The target, an aminotransferase from Actinomycetes (possibly just one domain of it): MIEIDSRGSKCPQPIIDLAQGLLRNPAEVEFRLLSDDVATWSDLTAWSRMTGHQVTASTPATFLIRRVRN

The starting antibody Fv, heavy chain (HC) then light chain (LC): VH: EVQLVESGGGLVQPGGSLRLSCAASGFHVVLRQMHWVRQAPGKGLEWVASIAAILGEKYYADSVKGRFTISADTSKNTAYLQMNSLRAEDTAVYYCARDDQPDPDEPAMAYWGQGTLVTVSS VL: DIQMTQSPSSLSASVGDRVTITCRASQSIDDDLAWYQQKPGKAPKLLIYSASSLQSGVPSRFSGSRSGTDFTLTISSLQPEDFATYYCQQSYDTPLTFGQGTKVEIK

Computed backbone of the complex, before any changes:
Amino acid sequence: MIEIDSRGSKCPQPIIDLAQGLLRNPAEVEFRLLSDDVATWSDLTAWSRMTGHQVTASTPATFLIRRVRN
Amino acid sequence: EVQLVESGGGLVQPGGSLRLSCAASGFHVVLRQMHWVRQAPGKGLEWVASIAAILGEKYYADSVKGRFTISADTSKNTAYLQMNSLRAEDTAVYYCARDDQPDPDEPAMAYWGQGTLVTVSS
Amino acid sequence: DIQMTQSPSSLSASVGDRVTITCRASQSIDDDLAWYQQKPGKAPKLLIYSASSLQSGVPSRFSGSRSGTDFTLTISSLQPEDFATYYCQQSYDTPLTFGQGTKVEIK
Repeated sequence: MIEIDSRGSKCPQPIIDLAQGLLRNPAEVEFRLLSDDVATWSDLTAWSRMTGHQVTASTPATFLIRRVRN
Repeated sequence: EVQLVESGGGLVQPGGSLRLSCAASGFHVVLRQMHWVRQAPGKGLEWVASIAAILGEKYYADSVKGRFTISADTSKNTAYLQMNSLRAEDTAVYYCARDDQPDPDEPAMAYWGQGTLVTVSS
Repeated sequence: DIQMTQSPSSLSASVGDRVTITCRASQSIDDDLAWYQQKPGKAPKLLIYSASSLQSGVPSRFSGSRSGTDFTLTISSLQPEDFATYYCQQSYDTPLTFGQGTKVEIK
């Protein structure tokens, strides 16, 4: 599992950081995104629809991402 | 509130270039699929190009391939259409539009700007 | 490329009339069809998506239906504000394509 810490950044930067993390780690399936911007869940959901990857809100400011191979 | 504002149109001679801008508010351009659609005076709608920036995907109509380039700038929240080697048949009002990803429950192009006029004439 | 053939190209109608506009796809496009209304000098406005789903804020007198590759926009009782040009558009595959439009004019 790779952790991406984007706390302190405003959207869309946390989602961009996540997308770059997926590109840099093509073999990794599970990611954790840390982000404290209130818009993060909405933007992450839009990203999930566009990419097909799964996203789950875990705790406040913590999101779990699972790469989907399609 | 979602808004799209096009700019950069004008009069240009054949062979010239223009860059159109689509400034967005109420959403992040990088997270949506964006389209350019044009309409020649008195004619119908024609799709020109699309970008899904977060996916790194761009698509073009055959009539503009090699001459037009679509792009997006995250910091300015703006999509662009660079138009080179312009021809008289490119004369049109150019609209930008937002399309959500294909989902049977999502609207197609629900958000449009008001357009910017490009005139290509000697 | 998927051709969208609209008919009629224009029609004249009176307030209160039932108006029907058709659009045929040159191949199967599932329900990936939208209908737009456009008034002179204005951007298109989405009316119907997914062949038959009414966009939020659009009056219920507008409806869409599909039979195979034939798609229909119906205005059950034409109102003064409905005089406009209507376009269908498929989103099944690129290039995205529109019908040529149907101009609805006052009789």

The site was a largely helical patch with an adjoining loop, and the starting contacts came from the HC. In CDR-H1, H28, V30 and L31 gathered around target P12, with H28 also reaching C11 and L31 reaching I15 and D43. In CDR-H2, I54 lay against target I16, A19, W47 and M50, and L55 against M50 and T51. Framework T74 touched target P12 and I16.

Numbering is sequential along each chain. All structures and outcomes here were computed, and none was checked by experiment.

## HC D103Y

In the starting design, our first reference, HC D103 in CDR-H3 had no steady contact with the target. For D103Y, predicted binding went down. The mutant could not be placed reliably on the target, so the contacts offered no explanation.

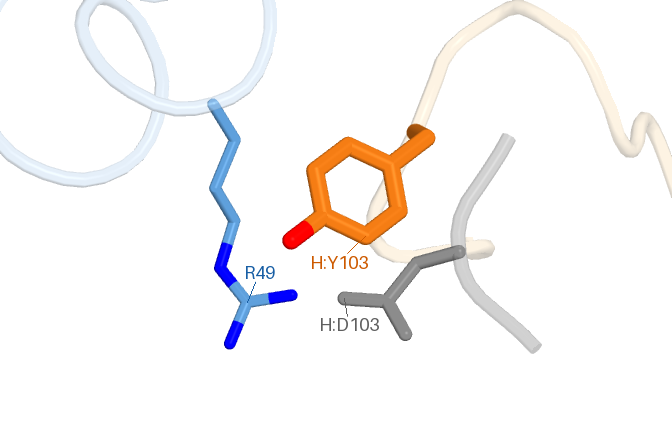
HC D103Y overlaid on the reference pose near target R49, with the old side chain gray, the new one orange and target residues blue. The close-ups each come from a single predicted structure, whose polar contacts are dashed; a bond that most other predictions lack is treated as absent in the text.

## HC H28F

HC H28 rested against target C11 and P12. In a word, the prediction for H28F was worse. No dependable pose emerged. Phenylalanine keeps a ring but cannot hydrogen-bond through it, which may matter near target D43.

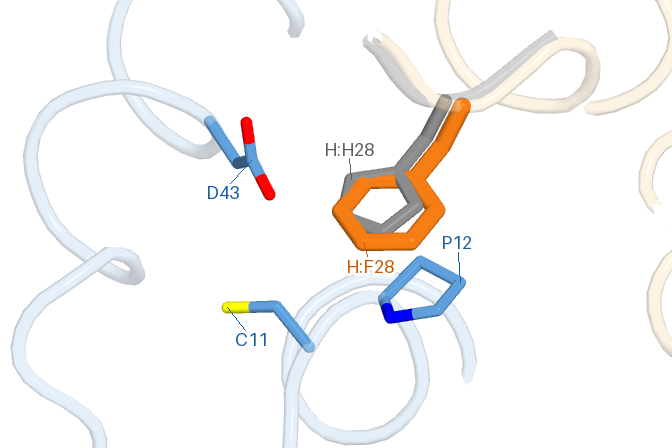
HC H28F with target C11, P12 and D43.

## HC L55F

HC L55 sat on target M50 and T51. Swapping it for phenylalanine would probably compromise binding. The mutant's position was uncertain, but a broad, rigid ring may fit this spot less well than leucine.

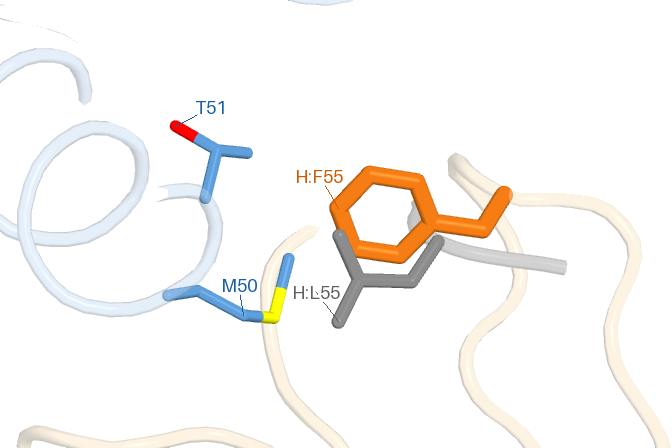
HC L55F with target M50 and T51.

## HC Q101G

HC Q101 only grazed target R49. When Q101G was introduced, predicted binding improved, and this mutant became the reference. The G101 backbone hydrogen-bonded to R49, and HC H28 gained a hydrogen bond to target D43. Glycine's small size and flexibility probably let the loop bring its backbone up to the arginine.

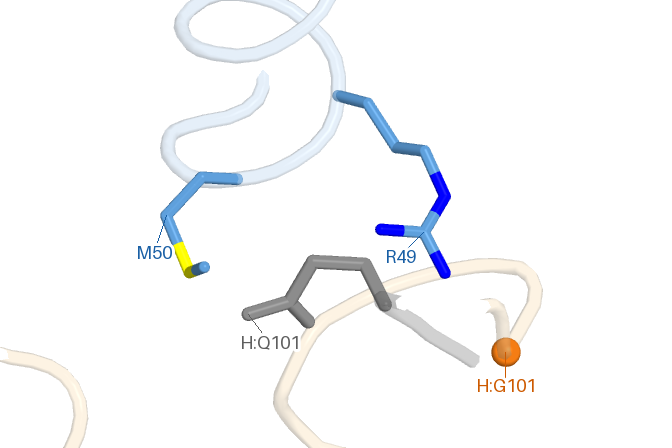
HC Q101G with target R49 and M50.

## HC P104D

HC P104 packed against target M50. P104D moved predicted binding downward. The aspartate lost that contact and merely brushed R49, so it seems to have given up nonpolar packing without earning a salt bridge.

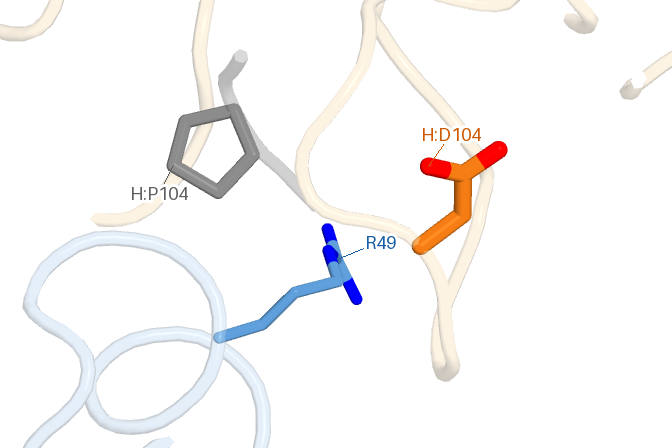
HC P104D near target R49, with the old binder overlaid on the new pose.

## HC D100Y

HC D100 made only marginal contact with target R49. The computed verdict on D100Y was much worse, with no trustworthy pose. Even at the fringe of contact, a negative charge may have helped hold CDR-H3 near the arginine.

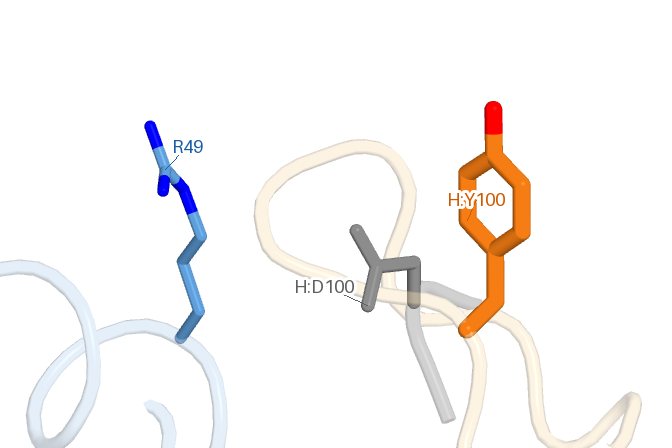
HC D100Y with target R49.

## HC G101T

HC G101 hydrogen-bonded to target R49 through its backbone. A threonine here would be expected to weaken binding. T101 kept no consistent target contact, perhaps because its branched side chain restricted the backbone shape that glycine allowed.

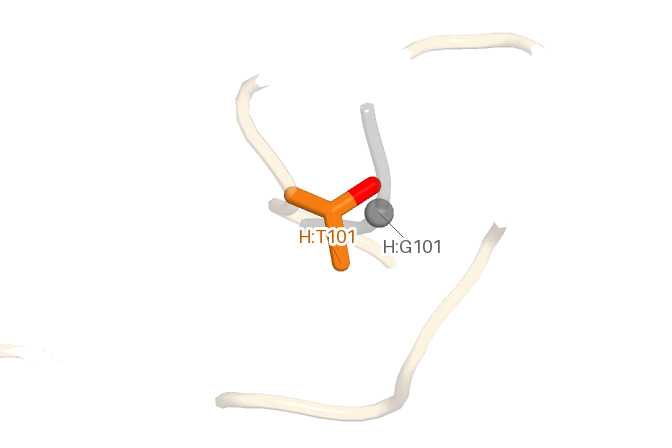
HC G101T, with the old binder overlaid on the new pose and no target residue close enough to draw.

## HC V30F

HC V30 leaned on target P12. With V30F in the reference, predicted binding fell sharply, and the mutant had no reliable placement. The space beside P12 may suit a compact side chain better than an aromatic ring.

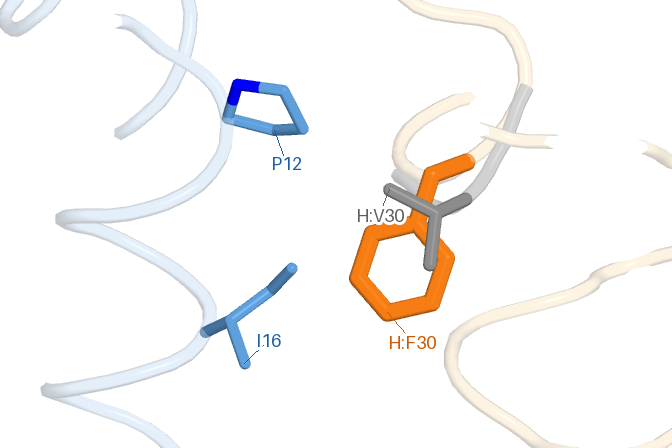
HC V30F with target P12 and I16.

## HC R32Y

HC R32 lay close to target R49, one positive charge beside another. For R32Y, the predicted direction was upward, and it joined Q101G in the reference. Y32 packed on target A46, although HC L31 lost its contact with P12. The gain plausibly came from relieving repulsion while adding a packing surface.

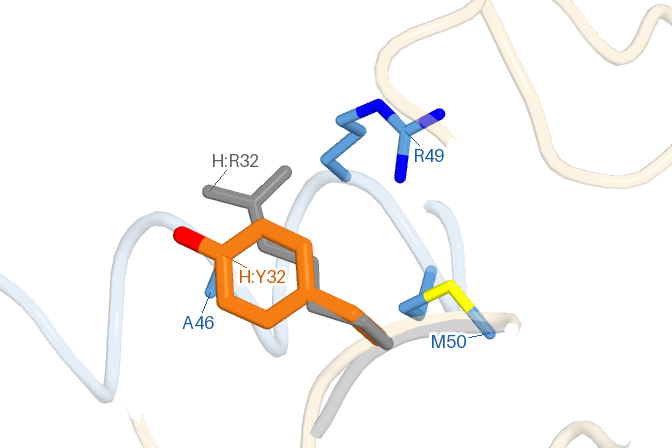
HC R32Y with target A46, R49 and M50.

## HC G101S

HC G101 still made its backbone hydrogen bond to target R49. G101S came out far worse in the prediction. Serine hardly reached R49, and HC H28 lost a hydrogen bond to the target C11 backbone, though HC I54 gained contact with I16. Glutamine, threonine and serine had all trailed glycine, suggesting that this position needed backbone freedom.

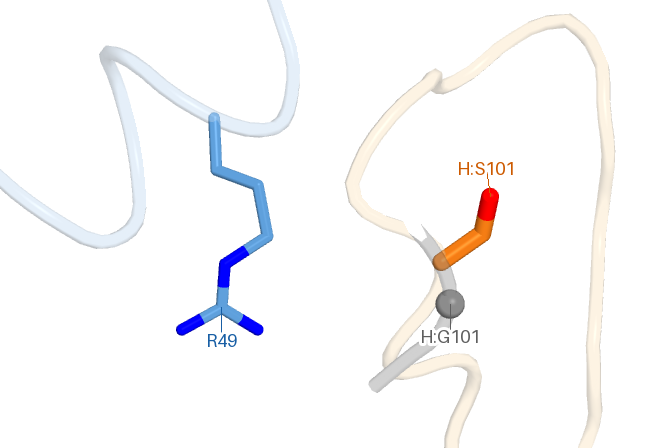
HC G101S with target R49.

## HC V30F/Y32V/D103Q

HC V30 touched target P12, Y32 touched A46, and D103 skimmed R49. Making these substitutions together would probably damage binding severely. No convincing pose was found. V30F had already been costly alone and may account for the drop, but the other two were not isolated.

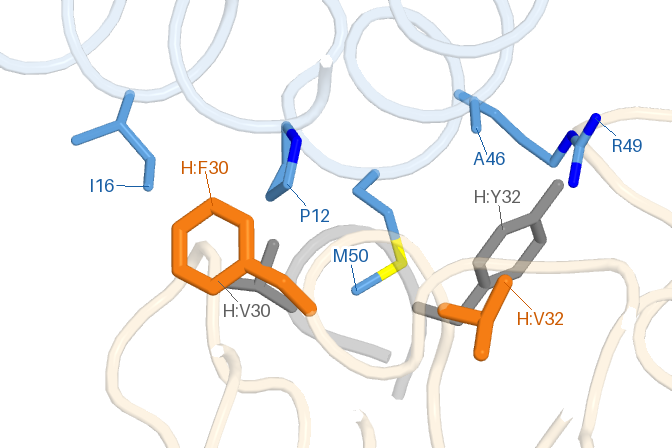
HC V30F and Y32V with target P12, I16, A46, R49 and M50.

## HC Y32L/D99L/D103Y

HC Y32 packed on target A46, D99 held R49 through a salt bridge and a backbone hydrogen bond, and D103 just reached R49. When this trio was introduced, predicted binding weakened greatly, leaving the pose unresolved. Leucine cannot replace that salt bridge, a plausible cost, although no single substitution could be blamed.

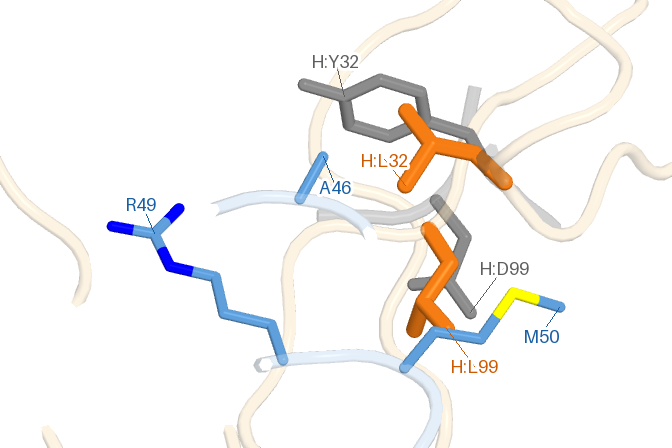
HC Y32L and D99L with target A46, R49 and M50.

## HC A52S/D103Y/P104T

HC A52 made glancing contact with target M50, as D103 did with R49, while P104 packed on M50. Predicted binding went up for the combination, and all three substitutions entered the reference.

Y103 lay along target R49, M50, T51 and G52, made a backbone-to-backbone hydrogen bond with R49, and hydrogen-bonded to N70. T104 packed on R49, while S52 still only brushed M50. Elsewhere in the HC, Y32 gained a hydrogen bond to R49, D100 formed a salt bridge with it, and I54 picked up I16. H28 lost its hydrogen bond to the C11 backbone.

D103Y had lowered predicted binding in the starting design, so its surroundings seem to have mattered. Replacing the proline next door may have let the tyrosine settle, but the earlier substitutions could also have helped, and the credit belongs to the set.

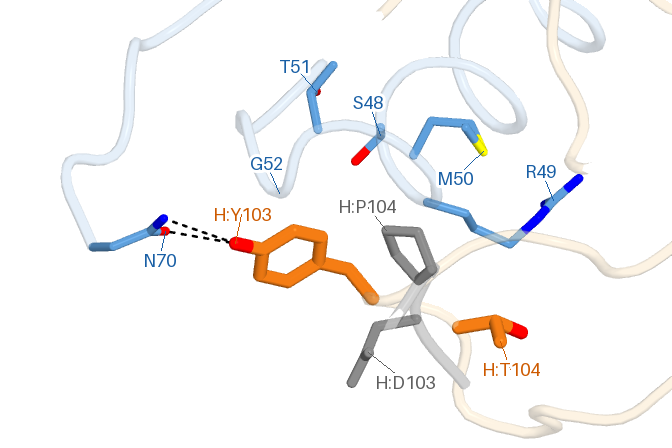
HC D103Y and P104T with target S48 through G52 and N70.

## HC Y32F/L55Y/Y103W

HC Y32 touched target A46 and hydrogen-bonded to R49, L55 rested on M50, and Y103 spanned R49 through G52 while bonding to N70. The computed result for this mutant was much worse, with no reliable pose. It removed both of those tyrosine hydroxyls and put a ring at 55, where phenylalanine had also fared poorly. Any of these could have contributed.

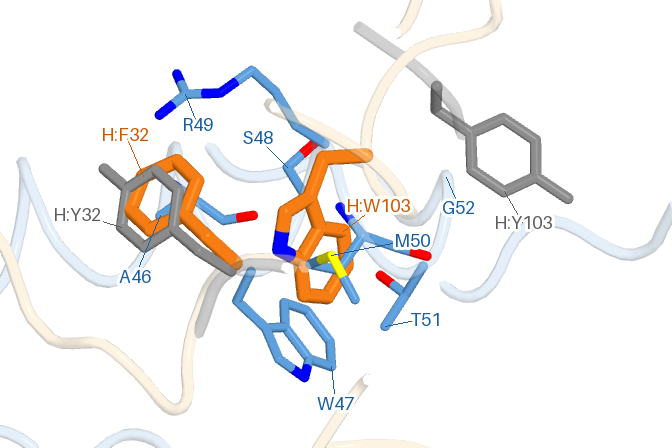
HC Y103W and Y32F overlaid on the reference pose, with target A46 through G52.

## HC Y32L/L55F/Y103L

The same HC residues were involved: Y32 at target A46 and R49, L55 at M50, and Y103 along R49 through G52 and at N70. These substitutions would be expected to impair binding badly. The pose was again uncertain. Leucines offer neither the flat rings nor the hydroxyls of tyrosine, and L55F had been unfavorable alone, so the cost may have been shared.

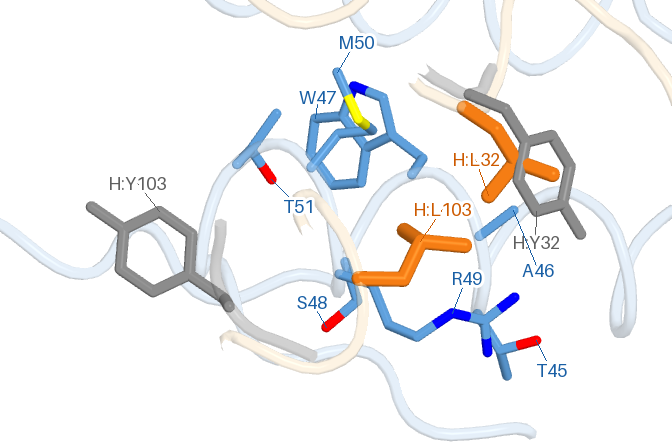
HC Y103L and Y32L overlaid on the reference pose, with target T45 through T51.

## What the predictions favor

The best design carried HC R32Y/A52S/Q101G/D103Y/P104T with an unchanged LC. Its interface was confidently modelled, and its predicted binding was far better than at the start.

Its sequence: VH: EVQLVESGGGLVQPGGSLRLSCAASGFHVVLYQMHWVRQAPGKGLEWVASISAILGEKYYADSVKGRFTISADTSKNTAYLQMNSLRAEDTAVYYCARDDGPYTDEPAMAYWGQGTLVTVSS VL: DIQMTQSPSSLSASVGDRVTITCRASQSIDDDLAWYQQKPGKAPKLLIYSASSLQSGVPSRFSGSRSGTDFTLTISSLQPEDFATYYCQQSYDTPLTFGQGTKVEIK

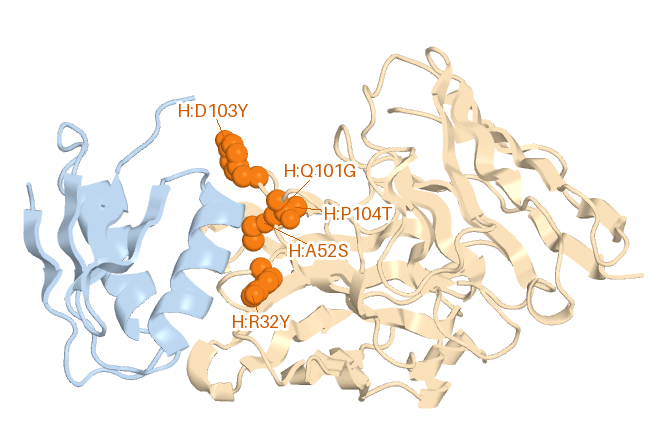
The final complex, with the target pale blue, the binder pale orange and the substituted side chains as orange spheres.

On the target's nonpolar surface, the predictions favored aliphatic side chains: HC V30 on P12, L31 on I15 and W47, I54 across I16, A19, W47 and M50, and L55 on M50. HC Q33 and P102 also packed on M50, and T74 on P12. At HC 28 they preferred histidine, which could both pack on C11 and P12 and hydrogen-bond to D43.

Around target R49, they favored acidic and hydrogen-bonding partners: aspartate at HC 100, tyrosine at 32, and a flexible glycine at 101. Aspartate at 99 also looked worth keeping, though it was never changed alone. Tyrosine at 103 extended the interface to G52 and N70, but was favored only in the design that also carried S52 and T104.

The predictions argued against a positive charge beside R49, phenylalanine at HC 28, 30 or 55, tyrosine at 100, aspartate at 104, and even a small side chain at 101.